The target is a protein-disulfide reductase from the nematode Bursaphelenchus, or possibly one domain of it. The site is made largely of loops, flanked by parts of helices, and mixes hydrophobic side chains with charged ones.

Target sequence: MSKLLADTQLFRKGSPNPVNAATELKGKMVALFFGAKNIDPELTEKLKALYAAGKPMGLEIVFISHDVNEDEQKAFLNECPDWLYTKYGDSKSIGLLQRYQLKEIPTVVVVQPGGTPLENNAVKEIKKQAPAALLTVWKKKTTE

The starting design, a 66-residue minibinder: MSEEEKEELIKEYKRVKRELYDAKRELKRSKGKNPRLKKKLRRLYVKYARLRAEMEELGLLDYDDD

In silico complex, binder last:
């Protein structure tokens, strides 16, 4: 996980300082949330529920904003839980969709603790399955 | 990057930005009930974000007139 985001600063609401990504993400499954304010409110609510259930089990969410400007990113984050987010406009994190050959948002890529993708796009699963059931499925699929 | 390539990037950035803002406004007027427009928006957000990131890396955002 840390290699994919090695050159990217990660933040949590309430602090101007980036987190230590290596420490913060160590041993965690990471959902990379490529999204924007208002593009899919249903997905956003489902992700909030998933985060609440998954955080104690070692799930982290990293929001990679595709909002039109930084003010919209900030406005969206005010509606979100305290999941991590990347610096607005960071080219390395924005470029990850191309790395995964994905051309639209919202997209949720689930990455194993070791950095290997588990799910290329989990949006449908997140909308259809209860958080506990989905987290159980992901834990069983994890090889790292 | 050549000056010609920079000019083309700026033109494409401004075109895609305008297209994205127009699509957002139109979808808001339809209260989100236009599947074709919603799909277009999903792709436009990605295209816009990539162009904006490239503009920023090259120091070209001073040509952004918003």
């Amino acid at each position: 996980m840390s290699k994919l985001l090695a050159d990217t600063q990660l933040f949590r609401k309430g602090s101007p300082n980036p987190v230590n990504a290596a420490t913060e993400l160590k041993g965690k499954m990471v959902a990379l949330f490529f999204g924007a304010k208002n593009i899919d409110p249903e997905l956003t609510e489902k992700l909030k529920a998933l985060y609440a259930a998954g955080k104690p089990m070692g799930l982290e969410i990293v929001f990679i904003s595709h909002d039109v400007n930084e003010d919209e990113q900030k406005a969206f984050l005010n509606e979100c839980p305290d999941w991590l987010y990347t610096k607005y406009g960071d080219s390395k994190s924005i470029g990850l969709l191309q790395r995964y050959q994905l051309k639209e948002i919202p997209t949720v890529v689930v990455v194993q603790p070791g950095g290997t993708p588990l799910e290329n796009n989990a949006v449908k699963e997140i909308k259809k399955q209860a958080p506990a059931a989905l987290l159980t499925v992901w834990k069983k699929k994890t090889t790292e | 990057m050549s000056e010609e390539e920079k000019e083309e990037l700026i033109k494409e950035y401004k075109r895609v930005k305008r297209e994205l803002y127009d699509a957002k406004r139109e979808l808001k007027r339809s209260k989100g009930k236009n599947p074709r427009l919603k799909k277009k928006l999903r792709r436009l957000y990605v295209k816009y974000a990539r162009l904006r990131a490239e503009m920023e890396e090259l120091g070209l955002l001073d040509y952004d007139d918003d």

All structures and binding changes here are computed predictions, not measurements.

The binder's first helix meets the target's Val68 and Glu72, while its second runs past Ile105, His66, Ile94 and Ser91. Each variant makes one or more swaps in the binder and is compared with the parent, the best design so far.

Would Y48M loosen the binder's predicted grip? The parent's Tyr48 rests against the target's Val68 and hydrogen-bonds to its backbone. Yes, the predicted grip loosens greatly, and no reliable placement on the target emerges. Methionine is hydrophobic but flexible, and it may be a poor substitute for a flat, rigid ring.

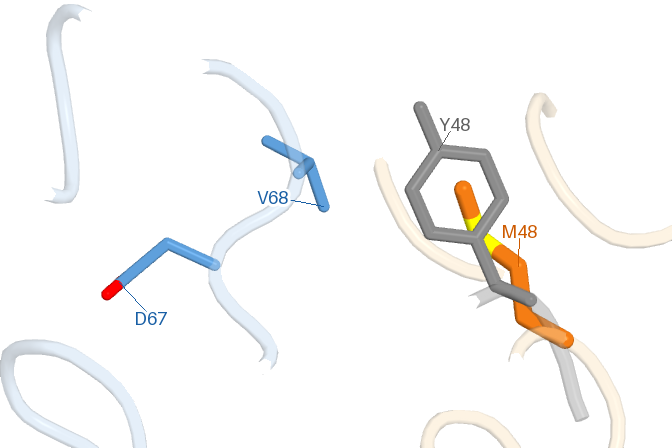
Y48M beside the target's Asp67 and Val68, with the old side chain gray, the new one orange and target residues blue. Each close-up shows one of several predicted models, with close polar atoms joined by dashes; the discussion ignores those that don't recur across predictions.

Would one expect Y45Q to bind less well than the parent? Tyr45 nestles among the target's Ala36, Ile39, His66 and Ile105. Yes, much weaker binding is expected. Gln45 makes a hydrogen bond to the backbone of His66 but gives up the ring's packing, probably a poor trade in this largely hydrophobic spot.

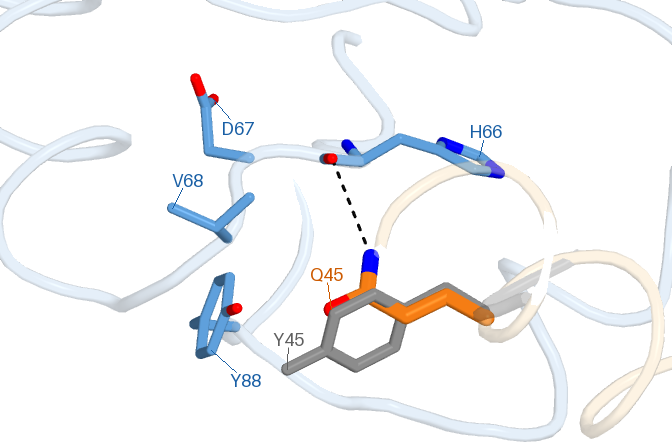
Y45Q with the target's His66, Asp67, Val68 and Tyr88, the old binder overlaid on the new pose.

Do L20V, K24E, R42V and A53T together make a better or a worse predicted binder? Leu20 touches the target's Val68, Lys24 forms a salt bridge with Glu72, and Ala53 meets Ser91. Arg42 lies against Ile105 and Pro106, with a backbone-to-backbone hydrogen bond to Ile105. The prediction is a far worse binder, with no trustworthy pose. Putting a negative charge opposite Glu72 is a plausible cause, though no swap can be singled out.

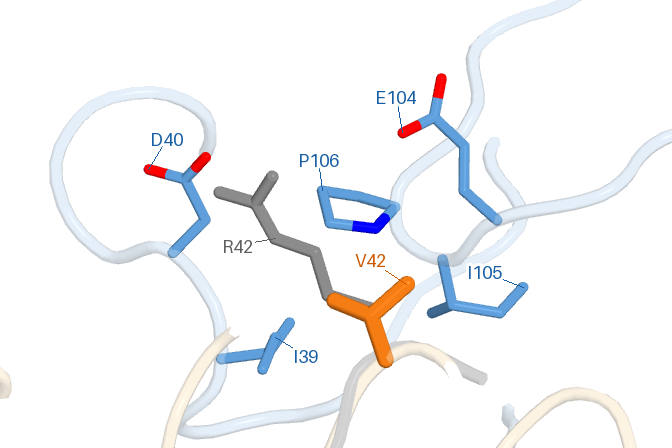
R42V near the target's Ile39, Asp40, Glu104, Ile105 and Pro106.

If only gains in predicted binding are worth keeping, does L20I qualify? Leu20's partner on the target is Val68. It doesn't; predicted binding drops sharply. Ile20 still reaches Val68, but on the other helix Ala49 loses the target's His66 and Ile94, and Ala53 loses Ser91. Isoleucine branches closer to the backbone than leucine, which may change how the helices sit on the target.

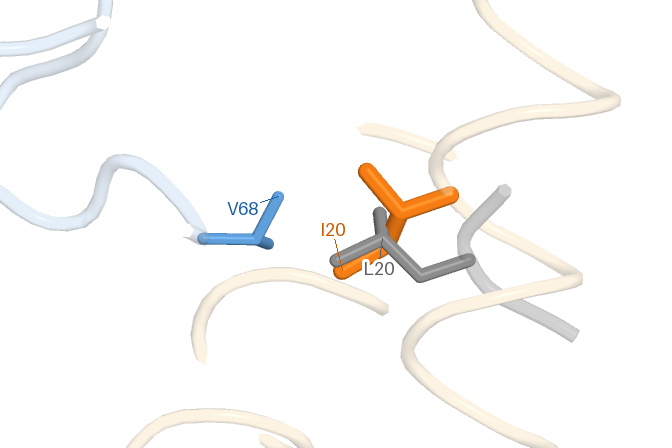
L20I next to the target's Val68.

What is the effect of combining L20V, L41E, Y48I and R50M? Leu20 and Tyr48 both contact the target's Val68, Leu41 grazes Ile39, and Arg50 hydrogen-bonds to Gln98. It is strongly unfavourable for predicted binding. Val20 only skims Val68, Ile48 makes no lasting contact, Glu41 still grazes Ile39, and Met50 leans on Gln98 without the hydrogen bond.

Elsewhere, Arg42 gains a hydrogen bond to the target's Ile39 backbone and Val46 reaches Ile105, but Lys24's salt bridge and Ala49's packing disappear. A looser hold on Val68 may contribute, although the swaps cannot be separated.

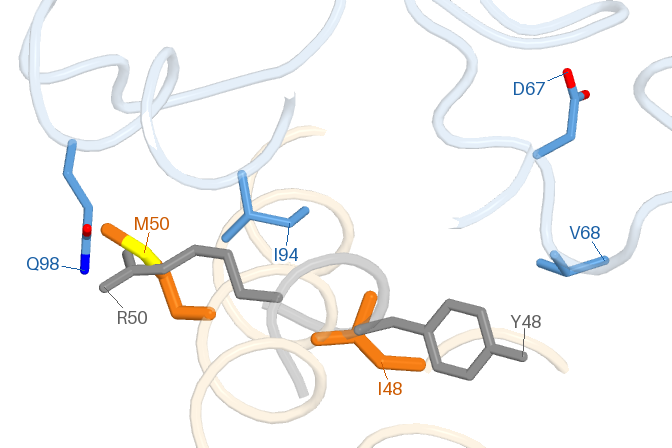
R50M and Y48I with the target's Asp67, Val68, Ile94 and Gln98.

Would replacing the parent with the A49E variant improve predicted binding? Ala49 tucks against the target's His66 and Ile94. No, it is a large predicted setback, and the binder finds no convincing position. Glutamate probably brings too much bulk and charge to a space that suits a methyl group.

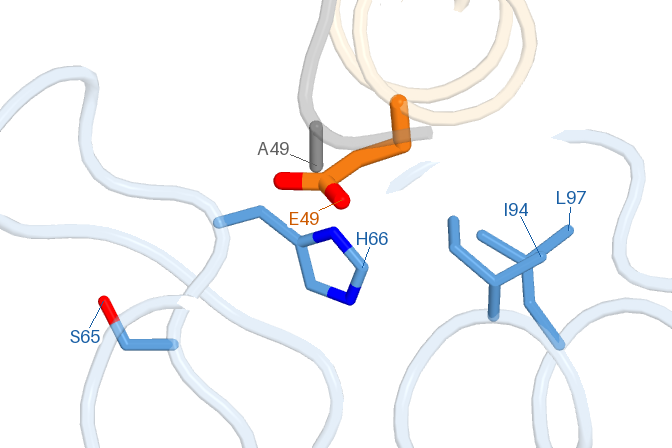
A49E among the target's Ser65, His66, Ile94 and Leu97.

Would the binder lose grip with R43D? Arg43 only brushes the target's Lys103 and Glu104. Yes, its modelled grip is far looser. Asp43 has no stable partner and the binder shifts, losing Arg42's backbone bond to Ile105, Val46's contact with Lys103 and Ala53's with Ser91. Repulsion from Glu104 could be responsible, as could aspartate's poor fit in helices.

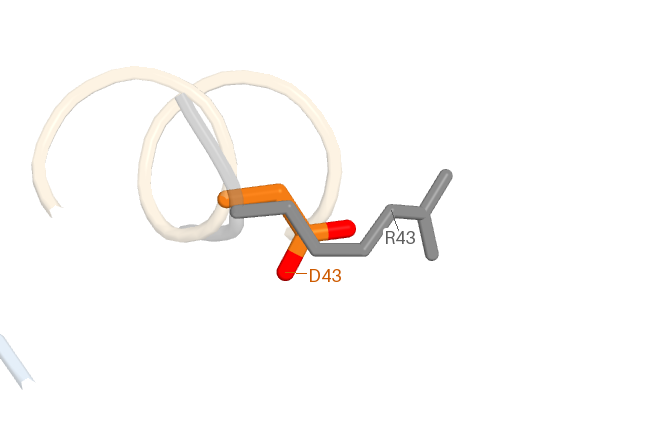
R43D with the old binder overlaid on the new pose and no target residue near enough to draw.

Should we anticipate weaker binding from L20P? This again replaces the leucine that lies against the target's Val68. Yes, binding is predicted to be much weaker, and the complex has no dependable arrangement. Proline lacks the backbone NH that a helix needs, so it probably distorts the first helix.

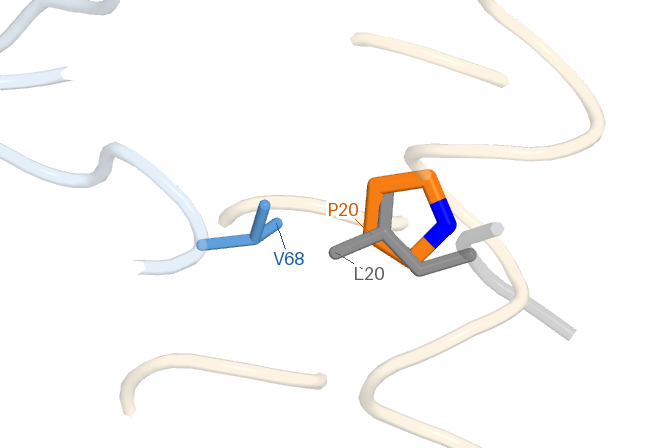
L20P beside the target's Val68.

Does R43K make the predicted binder better or worse? The parent's arginine sits at the fringe of the target's Lys103 and Glu104. The prediction is worse, though less drastically than with aspartate. Lys43 keeps the positive charge and the same faint contacts, so these do not explain the decline.

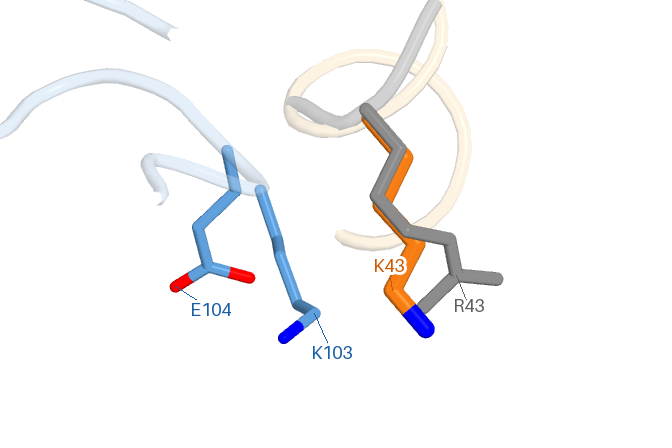
R43K near the target's Lys103 and Glu104.

Does the combination of Y45R, V46D, A49F and R50T earn a place by raising predicted binding? Tyr45 fills the target's patch around Ile39 and Ile105, Val46 touches Leu97, Lys103 and Glu104, Ala49 meets His66 and Ile94, and Arg50 bonds to Gln98. It doesn't; predicted binding falls steeply, leaving no credible pose. Charges replace hydrophobic contacts and a large ring replaces a methyl group, and any of the swaps could be to blame.

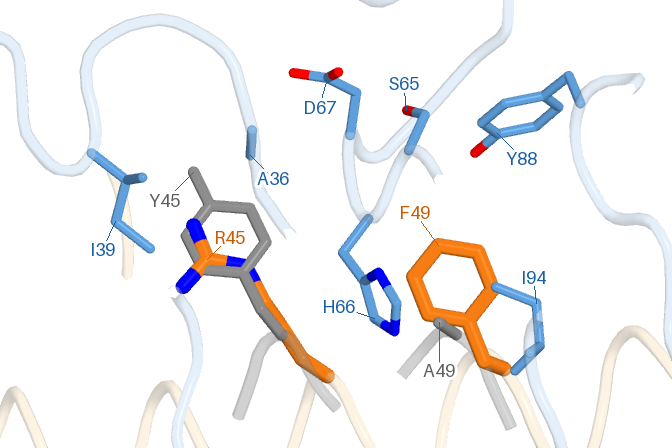
Y45R and A49F with the target's Ala36, Ile39, Ser65, His66, Asp67, Tyr88 and Ile94.

How does E56Y affect binding? Glu56 makes only glancing contact with the target's Gly89. Very unfavourably: predicted binding suffers badly. Tyr56 finds no consistent partner, while Ala49 loses the target's His66 and Ala53 loses Ser91. The end of the helix seems to sit less snugly, though the contacts do not reveal why.

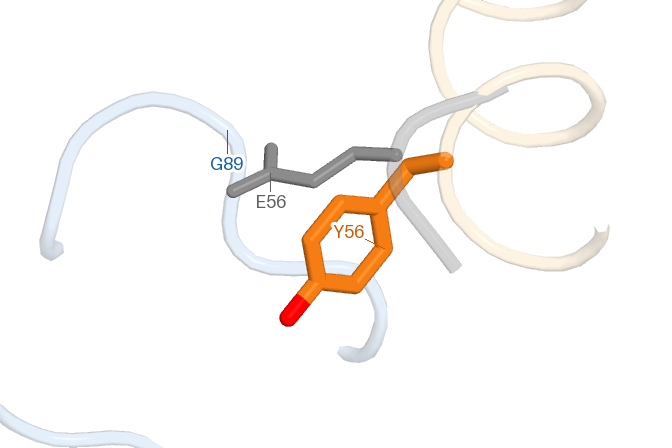
E56Y near the target's Gly89.

Would trading the parent for the Y48H variant be an improvement? Tyr48 offers the target's Val68 both its ring and a hydrogen bond to the backbone. Yes, predicted binding improves. His48 stays against Val68 without that bond, and the binder's Tyr45 now reaches Val68 too. Given the methionine result, a flat ring seems to matter more than the hydrogen bond, and a smaller ring may let Tyr45 settle closer. This variant becomes the parent, so His48 is carried forward.

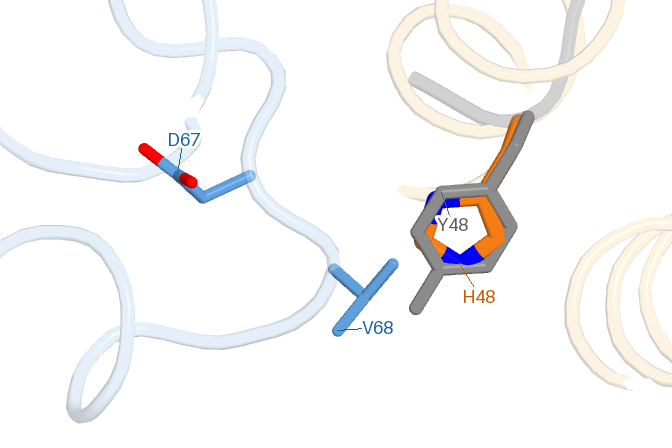
Y48H beside the target's Asp67 and Val68.

Would R42G loosen the new parent's grip? Here Arg42 lies along the target's Ile39, Ile105 and Pro106, and its backbone bonds to that of Ile105. No, the predicted grip is about the same. The side-chain contacts vanish and Tyr45 slips off Val68, but Gly42 keeps the backbone bond, which is probably this position's main contribution. The parent is unchanged.

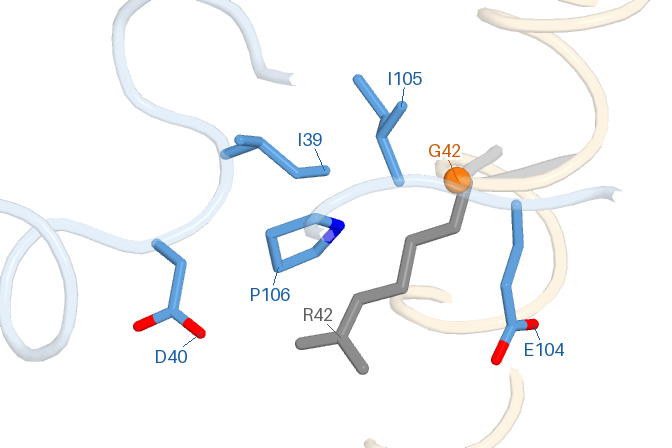
R42G with the target's Ile39, Asp40, Glu104, Ile105 and Pro106.

Is A53V expected to bind less well than the parent? Ala53 sits against the target's Ser91. No, comparable binding is expected. Val53 keeps Ser91 and extends to Ile94, but the binder's Arg52 loses Tyr88, and Arg42 comes near the target's similarly charged Lys127. These changes may cancel out, and the parent stays.

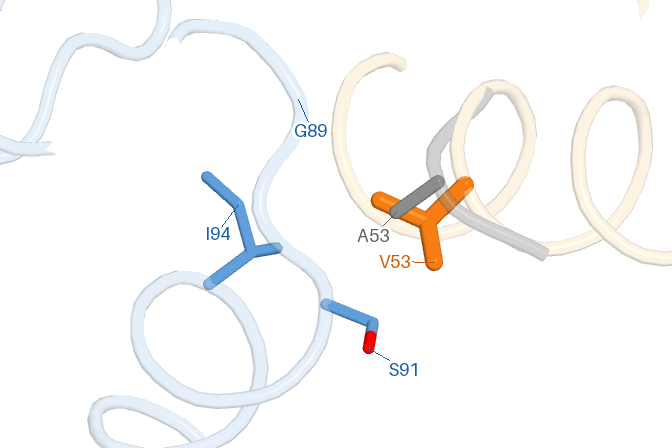
A53V with the target's Gly89, Ser91 and Ile94.

Does R43M give a better or a worse binder? Arg43 is still only lightly in touch with the target's Lys103 and Glu104. Neither; the prediction is comparable, and the parent is kept. Met43 makes the same marginal contacts, so a positive charge appears dispensable. Why methionine is tolerated when lysine was not is unclear, and the two were tried on different parents.

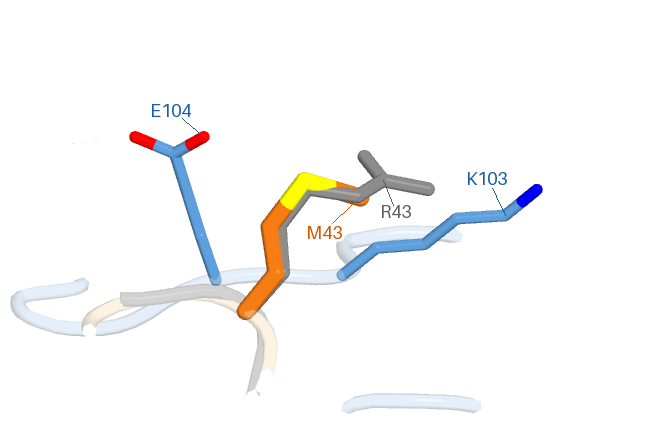
R43M near the target's Lys103 and Glu104.

Does combining K24R, R42G, A53V and E56K clear the bar for better predicted binding? Lys24 pairs with the target's Glu72, Arg42 contacts Ile39, Ile105 and Pro106, Ala53 touches Ser91, and Glu56 grazes Tyr88 and Gly89. It does; predicted binding goes up. Arg24 retains the salt bridge, Gly42 retains the backbone bond to Ile105, Val53 adds Ile94, and Lys56 just skims Gly89.

Elsewhere, the binder's Lys38 gains a salt bridge with the target's Asp40, while also approaching the positive Lys127, and Glu57 loses a hydrogen bond to Ser91. R42G and A53V each made little difference alone, so the gain may come from K24R, E56K or the swaps acting together. All four are carried forward.

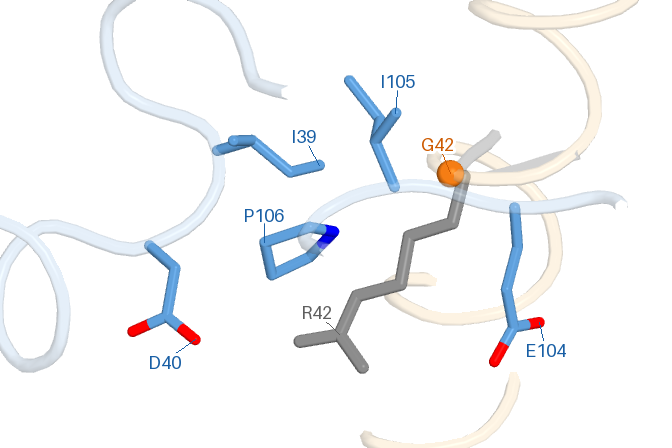
R42G with the target's Ile39, Asp40, Glu104, Ile105 and Pro106 drawn around it.

That variant is the best design overall. It carries K24R, R42G, Y48H, A53V and E56K, is predicted to bind better than the start, and has a confidently modelled interface.

Final sequence: MSEEEKEELIKEYKRVKRELYDARRELKRSKGKNPRLKKKLGRLYVKHARLRVEMKELGLLDYDDD

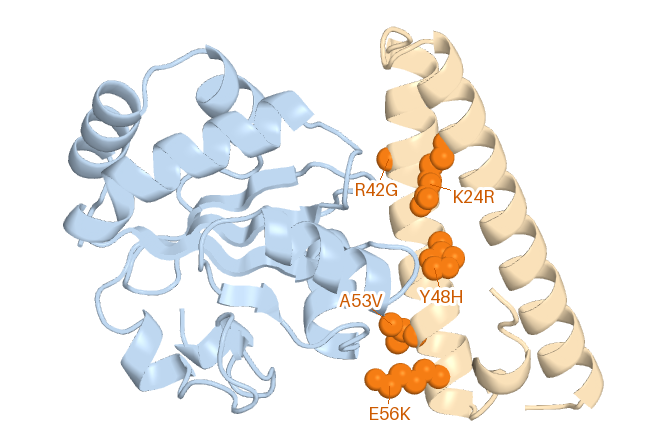
The final complex, with the target pale blue, the binder pale orange and the side chains that differ from the start as orange spheres.

So what does this target want? The predictions favor a closely fitted, largely hydrophobic centre. That means tyrosine at binder position 45 among the target's Ala36, Ile39, His66 and Ile105, and a small alanine at 49 against His66 and Ile94. The target's Val68 is best served by leucine at 20 and a flat ring at 48, with histidine preferred to tyrosine. The binder's Tyr21 and Val46 also line the interface, though neither was varied alone. Position 53 accepts alanine or valine, and position 42 seems to need only its backbone bond to Ile105.

Around that centre, the best model pairs positive binder residues with the target's acids: Arg24 with Glu72, Lys38 with Asp40, and Lys39 and Arg43 with Glu104, although methionine was tolerated at 43. The predictions disfavor isoleucine or proline at 20, aspartate or lysine at 43, glutamine at 45, methionine at 48, glutamate at 49 and tyrosine at 56. Even conservative swaps and lightly touching positions can cost a good deal of predicted binding here.